The site on the bacterial flagellar assembly factor FliW posed a problem in mixed chemistry. Leucine and phenylalanine side chains lay among loops bearing lysine, arginine, glutamine and serine, so a binder had to cover greasy surface while accommodating the polar groups around it.

Target sequence: MLVKTKRFGMLEIQEDQILTFPEGLPGFPEQRRFVLLDLQQGSPLKFLQSVDDPDLSFLVAEPLTFFPEYRVLVRPEDLAPIALDAPERGIVVAIVSVPSDFKEATVNLKAPVVINPERSLARQVILEGDYGIRTPLFAAS

Starting binder, a 63-residue helical miniprotein: MKETYNKKEFFELLEKYLKSKDPILADVFKILLEVVFEQAEENGITTFSKETVESVEKFIEEQ

Nothing was measured in the lab: all structures and effects described here were computed. Each mutant was built on, and compared with, the best design up to that point, called the template.

The first mutant had threonine in place of Val28 and glutamate in place of Thr47. Val28, in the binder's second helix, had packed against target Pro44, Leu45 and Phe66, while Thr47, in a loop, had no lasting contact. Predicted binding was worse than the template's. Thr28 traded target Pro44 for Phe138, and Glu47 stayed clear of the interface. A hydroxyl among nonpolar groups was the likelier cost, though neither mutation was tested alone.

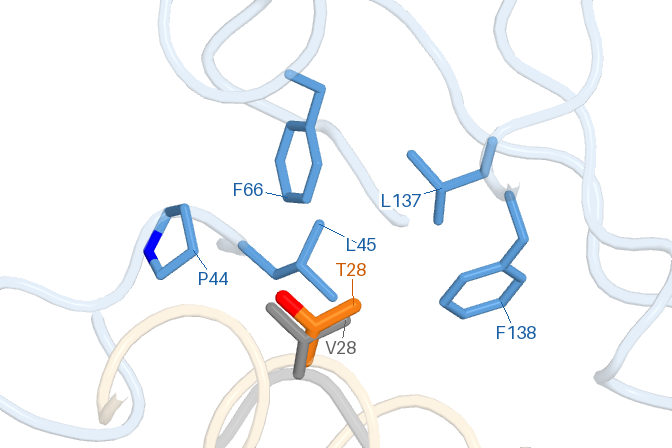
Threonine in place of Val28 near target Pro44, Leu45, Phe66 and Phe138, with the old side chain gray, the new one orange and target residues blue. Dashes in these pictures mark polar contacts in a single prediction; the text goes by what most predictions agree on, which may be fewer bonds.

Asparagine was put in place of Ile31, a second-helix residue that rested on target Leu39, Leu45 and Phe47. Engagement was predicted to be severely impaired. No reliable bound arrangement emerged, probably because an amide gave up water there without finding hydrogen-bond partners.

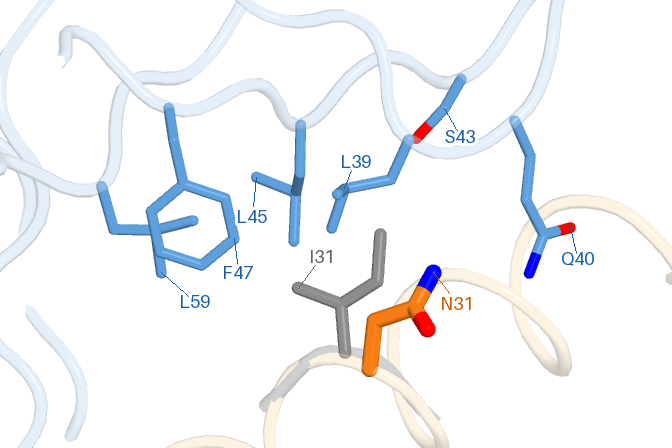
Asparagine in place of Ile31, overlaid on the template's pose near target Leu39, Leu45 and Phe47.

Another mutant combined leucine in place of Ile31 with tyrosine in place of Leu32, which had contacted target Leu45, Phe102 and Phe138. It formed a far weaker predicted interaction than the template and could not be placed with confidence. Tyrosine may have been too bulky, or leucine branched in the wrong place.

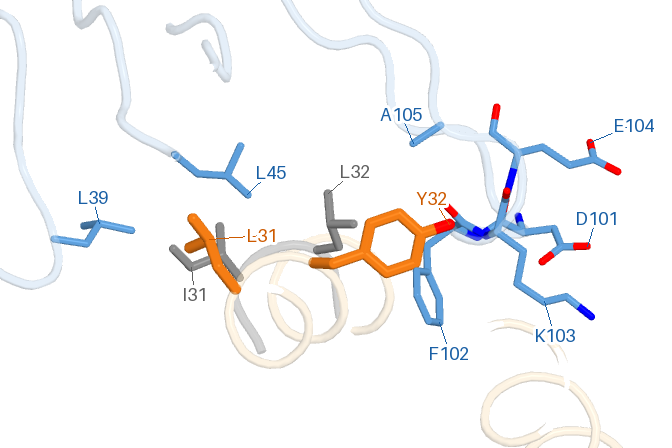
Tyrosine in place of Leu32 and leucine in place of Ile31, overlaid on the template's pose near target Leu39, Leu45 and Phe102.

Valine in place of the same Leu32 came with leucine in place of Gln63, the binder's terminal residue, which only grazed target Phe138. Relative to the template, the pair seemed to strongly disfavor the modelled complex, and its geometry was uncertain. Valine plausibly fell short of the aromatic rings that leucine had reached.

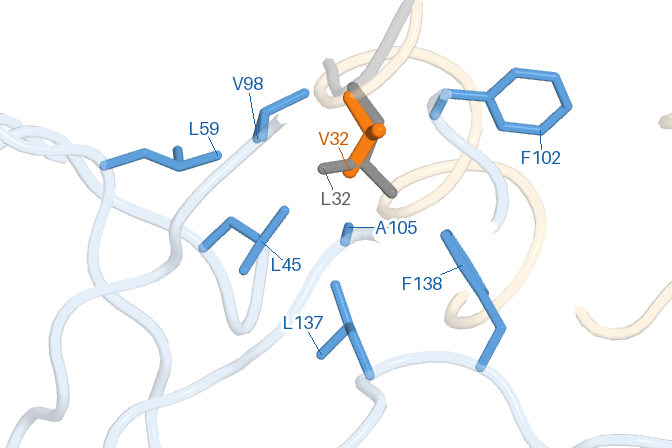
Valine in place of Leu32, with target Leu45, Phe102 and Phe138.

Serine was tried in place of Asp27, which hydrogen-bonded from the second helix to target Gln40 and Ser43. Predicted binding was better, and this mutant became the template. Ser27 lay against both residues and kept the bond to Ser43, while binder Glu38 gained packing against target Arg7. A small neutral hydroxyl may have been cheaper to bury against this loop than a carboxylate.

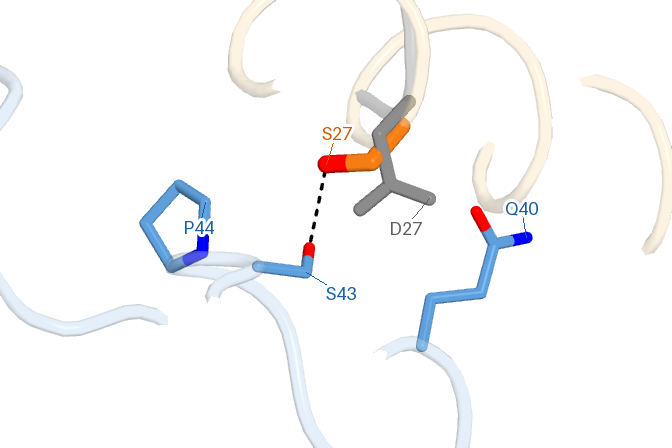
Serine in place of Asp27, with target Gln40, Ser43 and Pro44.

Alanine in place of Val28 was paired with glutamate in place of Leu33. In this template Val28 touched target Pro44, Leu45, Phe66 and Phe138, and its helix neighbor Leu33 touched Phe102. Computed engagement was badly impaired, with no dependable pose. Lost nonpolar bulk at 28, a charge beside an aromatic ring at 33, or both could have been responsible.

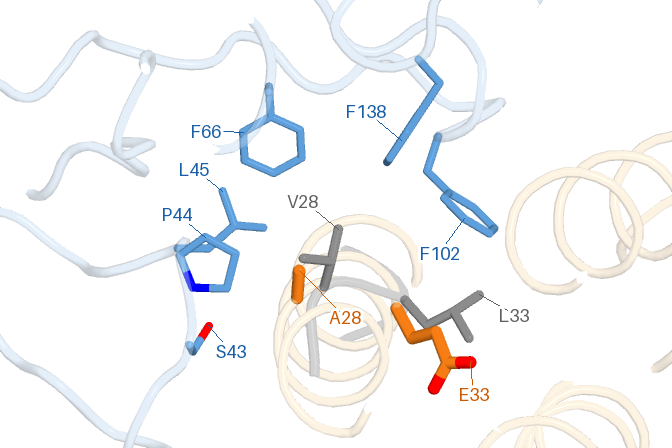
Alanine in place of Val28 and glutamate in place of Leu33, with target Pro44, Leu45, Phe66 and Phe102.

The next mutant had tyrosine in place of Val35 and tryptophan in place of Phe59. Val35 had met target Phe47 and Val98, while Phe59, in the third helix, had lain against target Phe102, Lys103 and Phe138. The predicted interaction was weaker than the template's. Both new rings kept those partners, and Tyr35 added target Arg7 and Leu59. However, binder Phe29 lost target Phe102, Ile31 lost target Phe47, and Gln39 lost its hydrogen bond to the target backbone, suggesting that the extra bulk displaced the second helix.

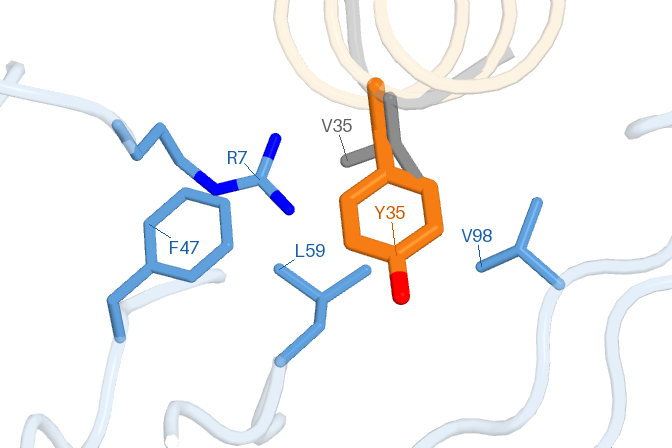
Tyrosine in place of Val35, with target Arg7, Phe47, Leu59 and Val98.

Phenylalanine was introduced in place of Ser55, a third-helix residue hydrogen-bonded to target Lys103. This seemed to disfavor the predicted complex heavily. The ring packed against target Phe102 and Lys103, but the hydrogen bond was gone, as was the packing of binder Glu38 on target Arg7. The position apparently suited a small polar group.

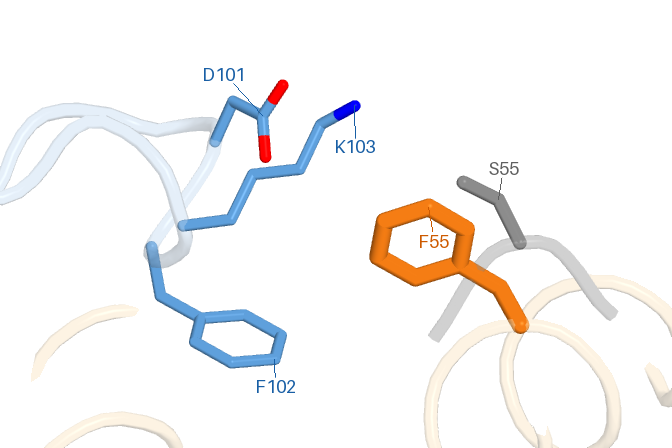
Phenylalanine in place of Ser55, with target Asp101, Phe102 and Lys103.

Asparagine in place of Val36 accompanied phenylalanine in place of Gln39, both in the second helix. Val36 had touched target Phe102, and Gln39 had hydrogen-bonded to the backbone of target Val98. Modelled binding was far worse than the template's. Asn36 bonded to the backbone of target Pro99 and Phe102 and packed on Asp101 and Phe102, while Phe39 touched Ser100. These contacts evidently did not make up for the original nonpolar packing and backbone bond.

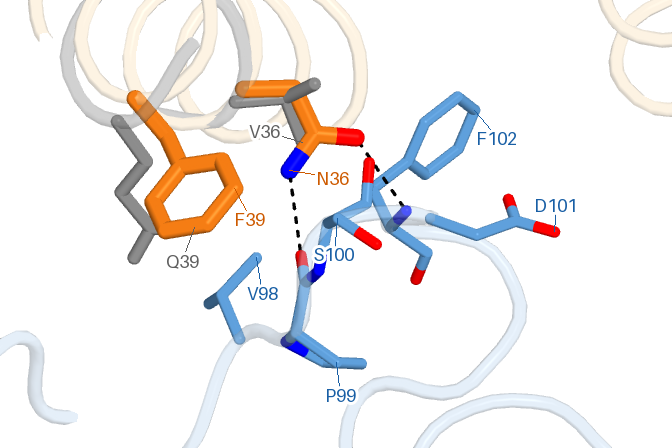
Asparagine in place of Val36 and phenylalanine in place of Gln39, along the target loop from Val98 to Phe102.

Valine in place of Ile31 was combined with alanine in place of Val56. Ile31 was by then touching target Leu45 and Phe47, and Val56, in the third helix, target Phe102. Engagement was predicted to be enhanced, and both mutations entered the template. Val31 reached target Leu39 and Gln40 as well, and Ala56 retained Phe102. Binder Glu34 gained target Leu39, and binder Ile60 gained target Phe102. The smaller side chains may have let the helices settle closer, though neither could be credited separately.

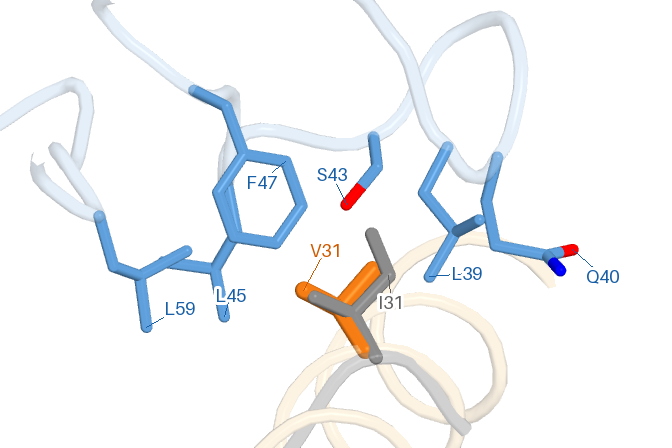
Valine in place of Ile31, with target Leu39, Gln40, Leu45 and Phe47.

Aspartate in place of Leu33 and methionine in place of Phe59 altered two residues that both packed against target Phe102. This mutant formed a much weaker computed interaction than the template, without a trustworthy binding mode. An acid at 33 had again accompanied a large loss, but removing the ring at 59 could also have explained it.

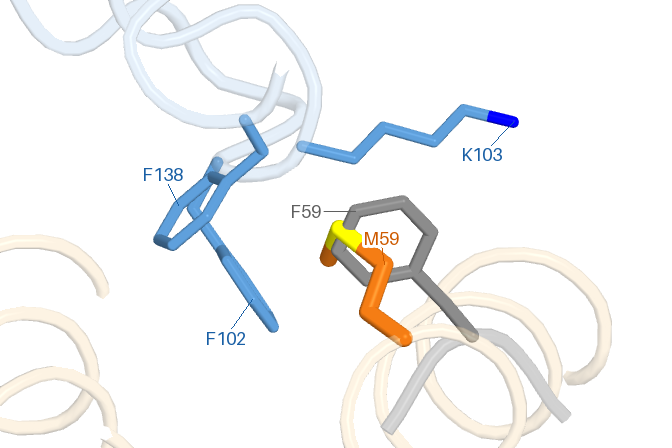
Methionine in place of Phe59, with target Phe102, Lys103 and Phe138.

Histidine in place of Lys30, a second-helix residue lying against target Gln40, came with glutamine in place of Phe59, again the partner of target Phe102, Lys103 and Phe138. The pair seemed to strongly disfavor complex formation in the prediction. His30 added a hydrogen bond to Gln40, and binder Leu32 gained target Val98. However, Gln59 no longer reached Phe138, binder Ser55 lost its bond to Lys103, and binder Ile60 left Phe102. The third helix had probably loosened without the phenyl ring.

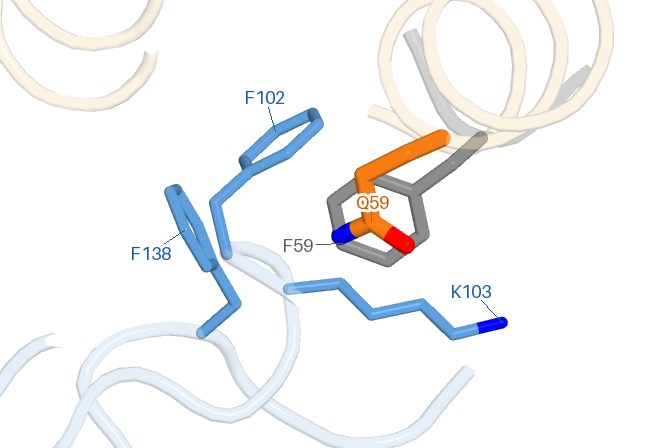
Glutamine in place of Phe59, with target Phe102, Lys103 and Phe138.

A further mutant had tyrosine in place of that Lys30 and aspartate in place of Glu38, which formed a salt bridge from the second helix to target Arg7. Predicted binding was better than the template's, and both mutations were carried forward. Tyr30 covered target Leu39 as well as Gln40, and Asp38 kept the salt bridge. The ring's added nonpolar contact was a plausible cause, although the shorter acid may have contributed.

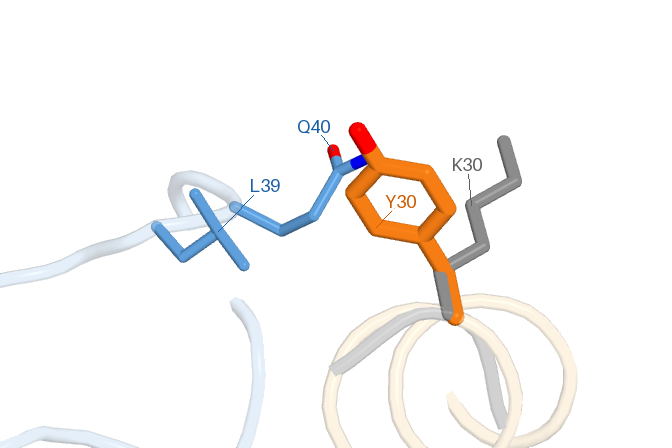
Tyrosine in place of Lys30, with target Leu39 and Gln40.

Glutamine in place of Ser20 was tested with aspartate in place of Glu42. Ser20, in the first helix, had no persistent target contact, and Glu42, in the second, paired with target Lys6. Predicted engagement was essentially preserved, and the template stayed. Gln20 remained off the interface and Asp42 kept the salt bridge, so little had changed chemically.

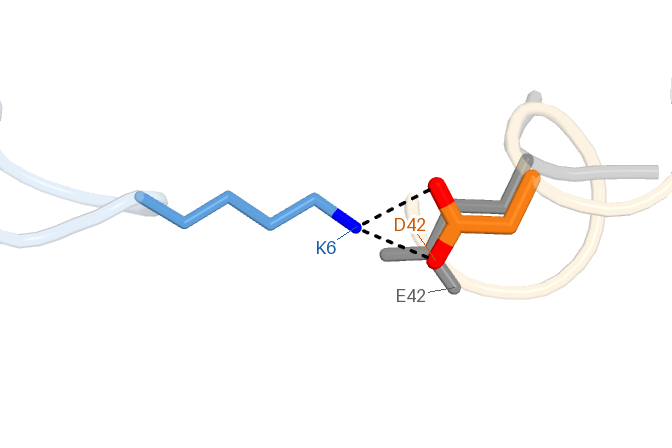
Aspartate in place of Glu42, with target Lys6.

Methionine was put in place of Glu34, which touched target Leu39 from the second helix. The mutant formed a weaker predicted interaction than the template. Met34 reached target Arg7 and Phe47 in addition to Leu39, so the contacts did not explain the decline. Losing a negative charge near Arg7 was one possibility.

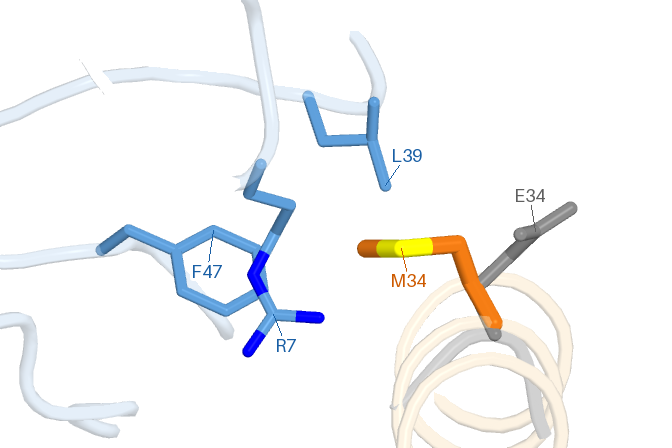
Methionine in place of Glu34, with target Arg7, Leu39 and Phe47.

Aspartate in place of Glu42, the partner of target Lys6, was also tried alone. It seemed to leave modelled complex formation about unchanged and was not adopted. The salt bridge persisted, suggesting that the flexible lysine could reach either acid.

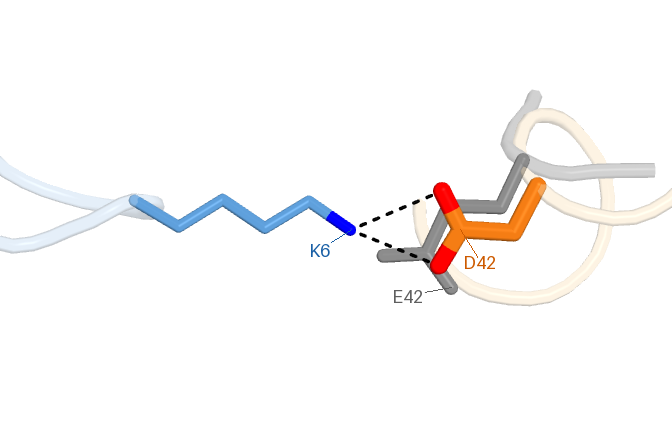
Aspartate in place of Glu42 as a single mutation, with target Lys6.

The best design overall differed from the start at Ser27, Tyr30, Val31, Asp38 and Ala56. It had a confidently modelled interface and far better predicted binding than the starting binder.

Final sequence: MKETYNKKEFFELLEKYLKSKDPILASVFYVLLEVVFDQAEENGITTFSKETVESAEKFIEEQ

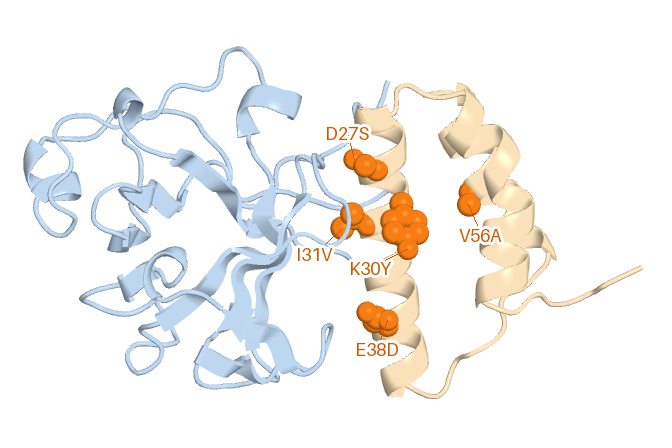
The final complex, with the target pale blue, the binder pale orange and side chains that differ from the start as orange spheres.

The predictions favored a closely fitted nonpolar core on the binder's second helix. Valines at 28, 31 and 35 covered the target surface around Leu45, Phe47 and Phe66. Binder Phe29, Leu32, Leu33 and Val36 enclosed target Phe102 together with Ala56, Phe59 and Ile60 from the third helix. Mutants that replaced Leu32 or Phe59 always fared worse, though each carried a second mutation.

At the rim, the favored binder residues were serine at 27 for target Ser43, tyrosine at 30 over target Leu39 and Gln40, glutamine at 39 for the target Val98 backbone, and serine at 55 for target Lys103. Glutamate was preferred to methionine at 34, and acids at 38 and 42 met target Arg7 and Lys6, with either length serving at 42. The predictions argued against polar or charged groups in the core, large rings at 35 or 55, and extra contacts gained at the expense of existing hydrogen bonds.